Tuning a minibinder against an enterobacterial outer membrane protein

The target is an outer membrane protein from Enterobacteriaceae, and the sequence used here may be just one domain of it: MNRTSPHYFRPLSTFLIDICLDICPPVMAAFTTNVIGVVNDETVDGVQKVDERGTTNNTHIINHGQQEVYGGISNSSIIETGGEQLVSIHADINGQANNTTINGGRQSIEYGGISTGTIIESGNQYVHKGGTSNDTTN

The site is a patch of strands and loops that mixes aromatic and charged side chains. Facing it is a 68-residue minibinder, which starts as: QREAKIRRERFMIKAFRYLDENDIDLDVPDEFVESLEGFKETFLDFVKNSSSSPKAKAFYEYVLELLQ

This is the structural model for those sequences.
């Protein structure tokens, strides 16, 4: 008879939250944020959406994180292994990624996306039809 | 107008991503990038007539799904 087990240390609500995180899709651990205005020095391991209302500076994209530059502006992002930056048009406004460093991750320049000054330390830049890449250094 | 423009943009993003990811070499004319609704059928005809390869046929079917 073991009613004093550690199982009783945790309130039921905490237990349900833990189970939900274990059962639910990874979305619970990967937040989606929408950038409005200027956001600096963020670390992204979820989904960061940057449309025409947003500009990011010095974003660090890690661990399966995604920065979706859909009509917005991303400056000096660093894409680590597992991370991805996607750049495309949104609402007739070209997404722009400036001075991105690819350090093991992936930059995908899609239709209507514009990349300028990307540095590839390791990883890959993919430029799809309709995308534009300027001054990429390997 | 804004919603229709965004849907067109998403369609073009998906279509061109498919071409690149499947190594399909089609010389898509620029007018399909700029037109909204009136060129859907023309784009289908362009894709249908561009190549008889299995990859081109698969792309045609994918485009049909995107337009539905």
């Amino acid at each position: 008879m073991n009613r004093t087990s550690p199982h009783y240390f945790r309130p039921l609500s905490t237990f349900l939250i833990d189970i939900c995180l274990d059962i639910c899709p990874p979305v619970m651990a990967a937040f989606t944020t929408n950038v409005i205005g200027v956001v600096n020095d963020e670390t992204v391991d979820g989904v960061q959406k940057v449309d025409e209302r947003g500009t990011t500076n010095n974003t660090h994209i890690i661990n399966h994180g995604q920065q979706e530059v859909y009509g917005g502006i991303s400056n000096s992002s660093i894409i680590e292994t597992g991370g991805e930056q996607l750049v495309s048009i949104h609402a007739d406004i070209n997404g722009q990624a400036n001075n991105t460093t690819i350090n093991g991750g992936r930059q995908s320049i899609e239709y209507g996306g514009i990349s300028t000054g990307t540095i590839i330390e390791s990883g890959n830049q993919y430029v799809h039809k309709g995308g534009t890449s300027n001054d990429t250094t390997n | 107008q804004r919603e229709a423009k965004i849907r067109r943009e998403r369609f073009m993003i998906k279509a061109f991503r498919y071409l690149d990811e499947n190594d399909i070499d089609l010389d898509v004319p620029d007018e399909f990038v700029e037109s909204l609704e009136g060129f859907k059928e023309t784009f289908l005809d362009f894709v249908k007539n561009s190549s008889s390869s299995p990859k081109a046929k698969a792309f045609y079917e994918y485009v049909l799904e995107l337009l539905q």

On the target, Y70, S88, I89 and R106 lie in strands, while E52, H90, A91, D92, E110, Y111, H128 and K129 lie in loops. The starting binder meets them mostly with helix 1, plus its loop residues V28 and V33. All structures and binding effects here are predicted, not measured. Each step makes one or more swaps in the working design, meaning the best one so far, and is judged against it.

Step 1 is E9Y, and what happens to predicted binding is that it drops sharply. The binder's E9, in helix 1, lies against target I89, H90 and A91 and hydrogen bonds to the backbone of A91 and D92, despite the nearby negative charge of D92. A carboxylate is a good partner for backbone NH groups, and a bulky phenol probably cannot stand in for it. The variant has no reliable bound position, so that reading rests on the old contacts. E9 stays.

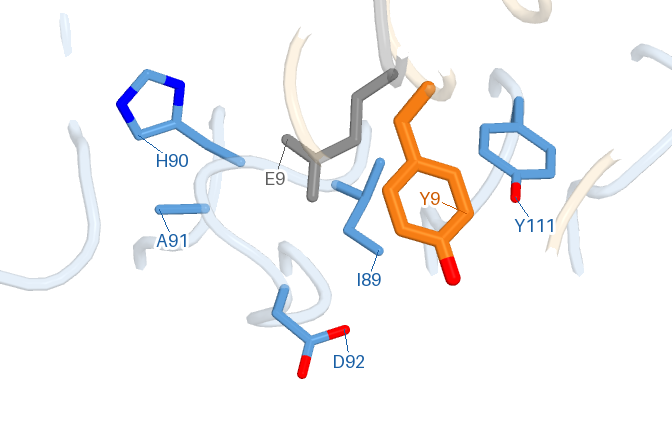
E9Y laid onto the earlier design's pose, with the old side chain in gray, the new one in orange and target I89, H90, A91, D92 and Y111 in blue. In every panel, a dashed line is a polar contact in that particular model; the text follows the consensus of the predictions, so the two can differ.

Step 2 assesses K40E, and the binder is predicted to outperform the working design. Position 40 is in helix 2, where neither lysine nor glutamate keeps in touch with the target, so direct contacts don't explain the gain. K40E is carried forward.

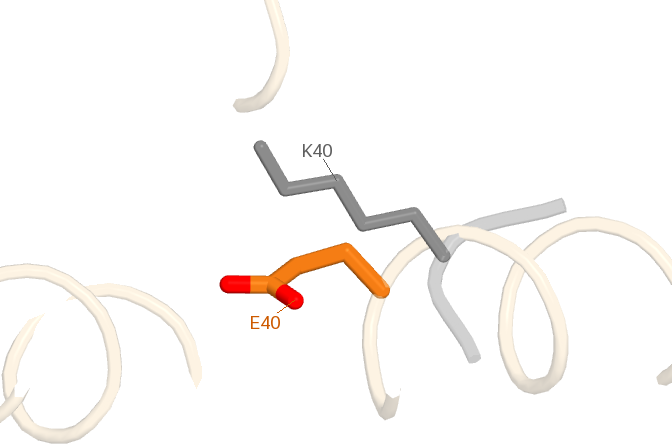
K40E, with no target residue close enough to draw.

In step 3, the F16Y swap seems to hurt modelled binding. Either ring at this helix 1 position rests against target Y111 and K129, but the binder's loop lets go: V28 and V33 come off K129, and V33 loses its backbone hydrogen bond to Y111. The added hydroxyl may crowd this corner, or be costly to bury there. F16 stays.

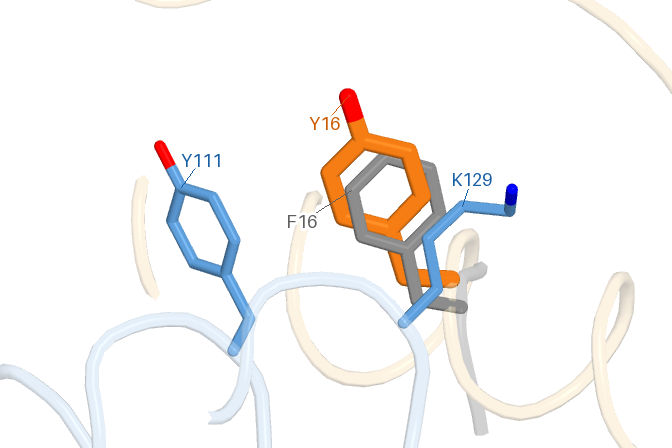
F16Y beside target Y111 and K129.

If E9L is introduced, as in step 4, binding is expected to weaken greatly. No dependable complex emerges. Leucine is much nearer to glutamate in size than tyrosine is, but its side chain cannot hydrogen bond to the backbone of target A91 and D92. That suggests the position needs polar chemistry as well as a fit in size. The swap is dropped.

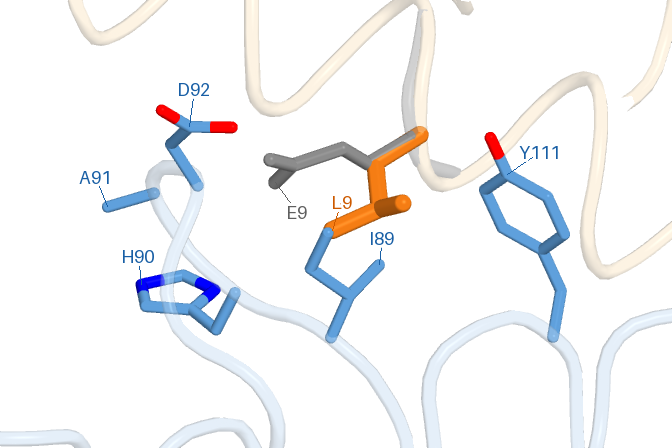
E9L laid onto the earlier design's pose, near target I89, H90, A91 and D92.

After E9F+R17D in step 5, the modelled interface is plausibly far less stable. Phenylalanine gives up the same hydrogen bonds at position 9. Further along helix 1, the binder's R17 forms a salt bridge with target E110, and aspartate would put a like charge in its place. Either swap could contribute, and the variant cannot be placed on the target with confidence. Neither is kept.

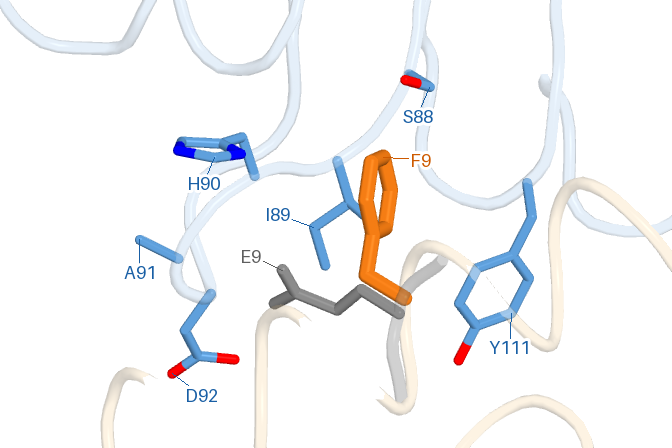
E9F laid onto the earlier design's pose, near target S88, I89, H90, A91 and D92.

With K5R+D20G in step 6, predicted binding goes up. Both swaps are in helix 1. Arginine leans on target D92 as the lysine does, while glycine gives up aspartate's hydrogen bond and packing with target H128 and only grazes that residue. These contacts don't account for the gain, though they suggest the hydrogen bond is dispensable. Both swaps join the working design.

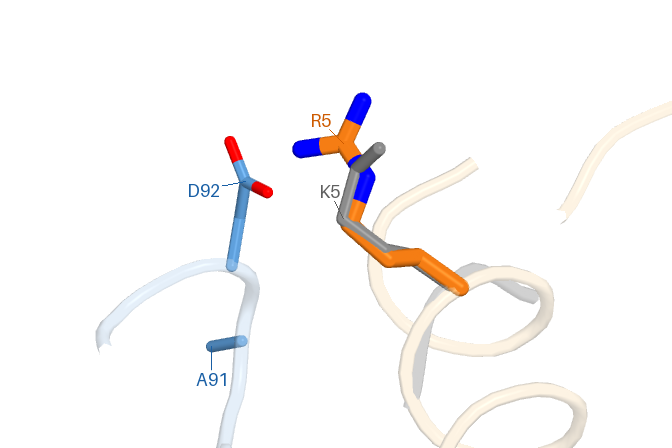
K5R beside target A91 and D92.

Step 7 assesses S52N, and the binder is computed to perform about like the working design. One small polar residue replaces another in a binder loop, and neither has a lasting contact with the target. The working design keeps S52.

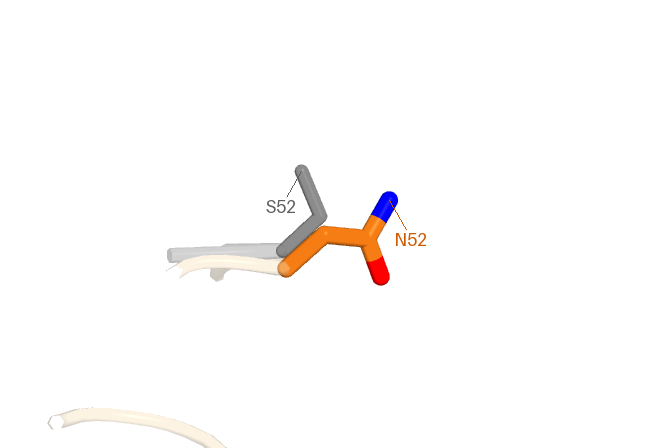
S52N, with no target residue near enough to show.

The R5Y+I6N change in step 8 seems to hurt predicted binding badly. In helix 1, the binder's R5 lies against target D92, and I6 covers target H90 and A91. Tyrosine finds no steady partner, and asparagine only brushes the surface isoleucine covers. The binder also loses the salt bridge from R2 to target E52 and the packing of E9 on A91. Removing a positive charge and a hydrophobic contact together probably loosens this end of the helix. Both swaps are discarded.

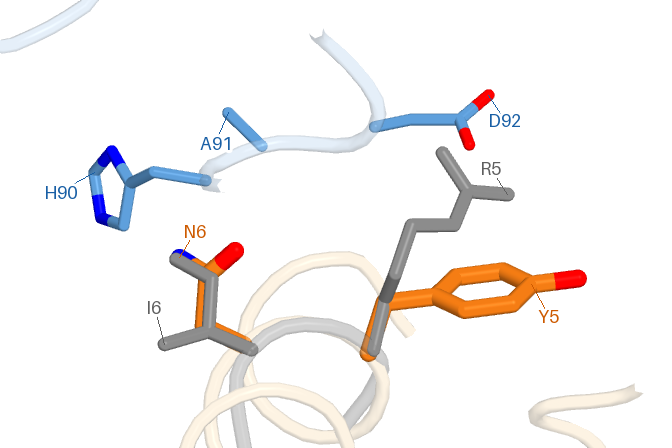
I6N and R5Y beside target H90, A91 and D92.

If R17Y+G20L goes into the binder, as in step 9, binding is predicted to become much weaker. The salt bridge from position 17 to target E110 is no longer possible, and leucine adds bulk where glycine just reaches target H128. Crowding is a reasonable guess, but there is no trustworthy pose to check it against. Neither swap is kept.

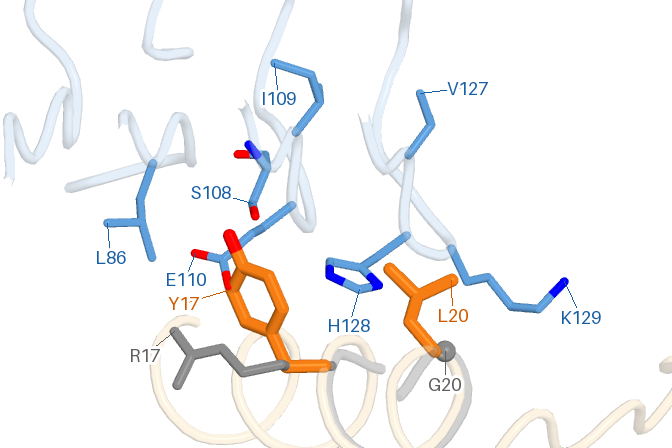
R17Y and G20L laid onto the earlier design's pose, near target residues including S108, E110, H128 and K129.

The computed interface after E9I+V33F, step 10, is plausibly much less stable. Isoleucine cannot make glutamate's side-chain hydrogen bonds, and phenylalanine enlarges a binder loop residue that touches target K129 and bonds through its backbone to Y111. The variant settles into no convincing position. Given steps 1 and 4, losing E9 could be enough, which leaves the effect of V33F unknown. The working design is unchanged.

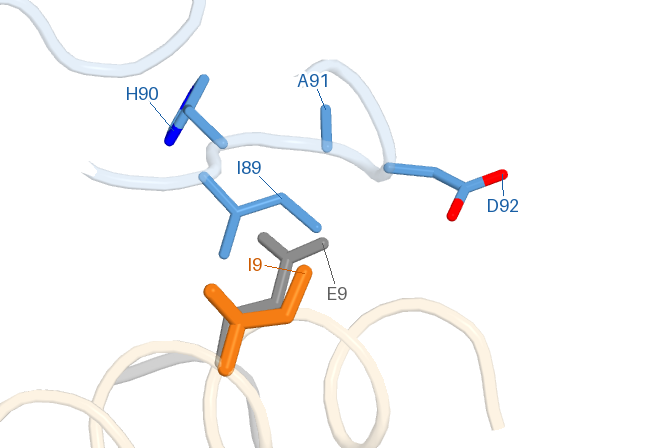
E9I laid onto the earlier design's pose, near target I89, H90, A91 and D92.

Step 11 is M12L+R17T+V33M+S52N, and what happens to predicted binding is that it rises. In helix 1, leucine takes over methionine's hydrophobic contact with target Y111, and threonine trades the salt bridge with target E110 for packing against H128. In the loops, M33 keeps valine's contacts with target Y111 and K129, and N52 stays clear of the interface. No single swap can take the credit, but the E110 salt bridge appears to be optional. All four are carried forward.

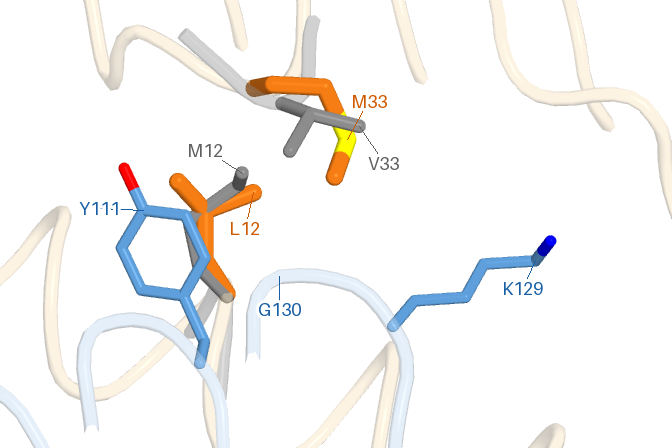
V33M and M12L beside target Y111, K129 and G130.

Step 12 assesses M33W, and the binder is predicted to underperform the working design. Tryptophan lies against target Y111 and K129, but the backbone hydrogen bond to Y111 goes, as does a salt bridge the working design makes from R5 to target D92. The large, rigid ring may shift how the binder sits. The swap is dropped.

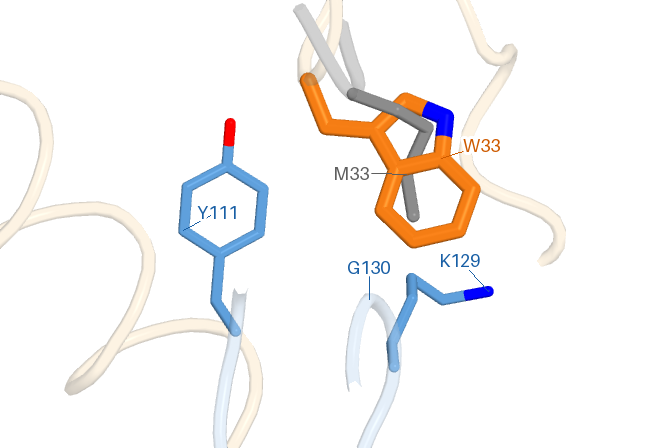
M33W beside target Y111, K129 and G130.

In step 13, I13Q+I24L+M33D+E34D seems to do next to nothing to modelled binding. The binder's I13, in helix 1, sits against target S88, E110 and Y111. Glutamine leaves Y111, keeps the rest and hydrogen bonds to target Y70 and E110, while the binder's R10 gains hydrogen bonds to H90 and the backbone of I89. On the other hand, binder loop positions 33 and 34 disengage, and R5 loses its salt bridge with target D92. Loop position 24 is off the interface either way. The gains and losses may cancel, and none of the swaps is kept.

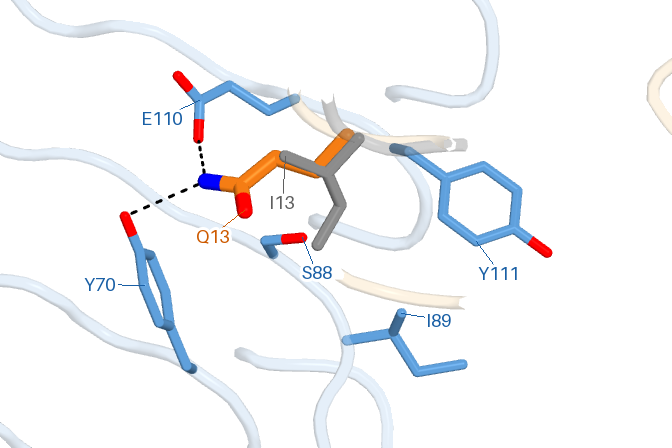
I13Q among target Y70, S88, I89, E110 and Y111.

If F11I+M33I is introduced, as in step 14, binding is expected to improve. Position 11, in helix 1, has no persistent target contact before or after. I33 gives up methionine's contacts with target Y111 and K129, and the binder's R5 stops packing against D92 while keeping the salt bridge. The contacts don't explain this result, although a better fit within the binder itself is possible. Both swaps are carried forward.

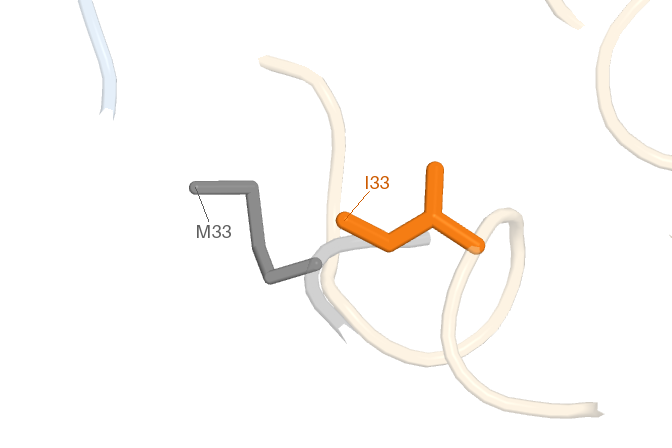
M33I, with the old binder laid onto the new pose and no target residue close enough to draw.

After I13T+G20H in step 15, the predicted interface is plausibly far less stable. In helix 1, the smaller threonine keeps target E110 but no longer reaches S88 or Y111. Histidine settles against target Y126 and H128, and the binder's T17 gains a hydrogen bond to H128. Lost hydrophobic cover at 13, added bulk at 20, or both may outweigh the new contacts. Neither swap is kept.

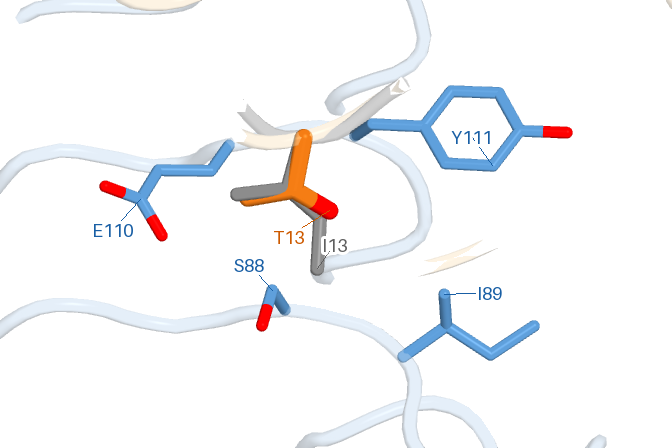
I13T beside target S88, I89, E110 and Y111.

With R5P+E9G+R10V+D27T in step 16, predicted binding falls steeply, and no reliable bound arrangement is found. The swaps remove the R5 salt bridge to target D92 and the E9 hydrogen bonds, and both proline and glycine tend to destabilize a helix. The binder's R10 and loop residue D27 only skim target Y70 and K129, respectively, so they are less obvious suspects. All four swaps are discarded.

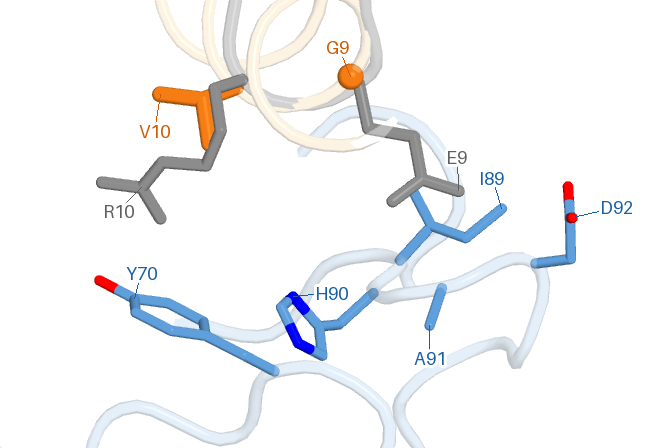
E9G and R10V laid onto the earlier design's pose, near target Y70, I89, H90, A91 and D92.

The best design overall comes from step 14 and differs from the start by K5R+F11I+M12L+R17T+D20G+V33I+K40E+S52N. It is predicted to bind far better than the start, with a confidently modelled interface. Its sequence is: QREARIRRERILIKAFTYLGENDIDLDVPDEFIESLEGFEETFLDFVKNSSNSPKAKAFYEYVLELLQ

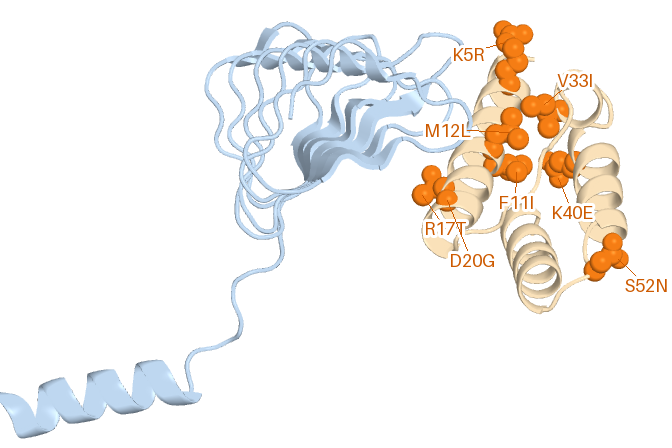
The whole final complex, with the target in pale blue, the binder in pale orange and the side chains that differ from the start as orange spheres.

For this target, the predictions favor an interface carried by helix 1. The clearest preference is glutamate at binder position 9, bonding to the backbone of target A91 and D92: every variant without it fares far worse, though no similar polar residue is tested. Nearby, the favored design has positive side chains at 2 and 5 for target E52 and D92, and a hydrophobic one at 6 for H90 and A91. Binder L12, I13 and F16 give target Y111 a nonpolar surface to rest on, with F16 also reaching K129. Glutamine at 13 is tolerated alongside other swaps. Near target H128, threonine at 17 and glycine at 20 are enough.

The predictions argue against tyrosine at 16 and tryptophan at 33. With less certainty, since the swaps come in pairs, they also argue against small polar residues at 6 or 13, losing the charge at 5, and bulky residues at 20. Extra contacts are no guarantee of better predicted binding, and the best design does without the loop contacts it starts with.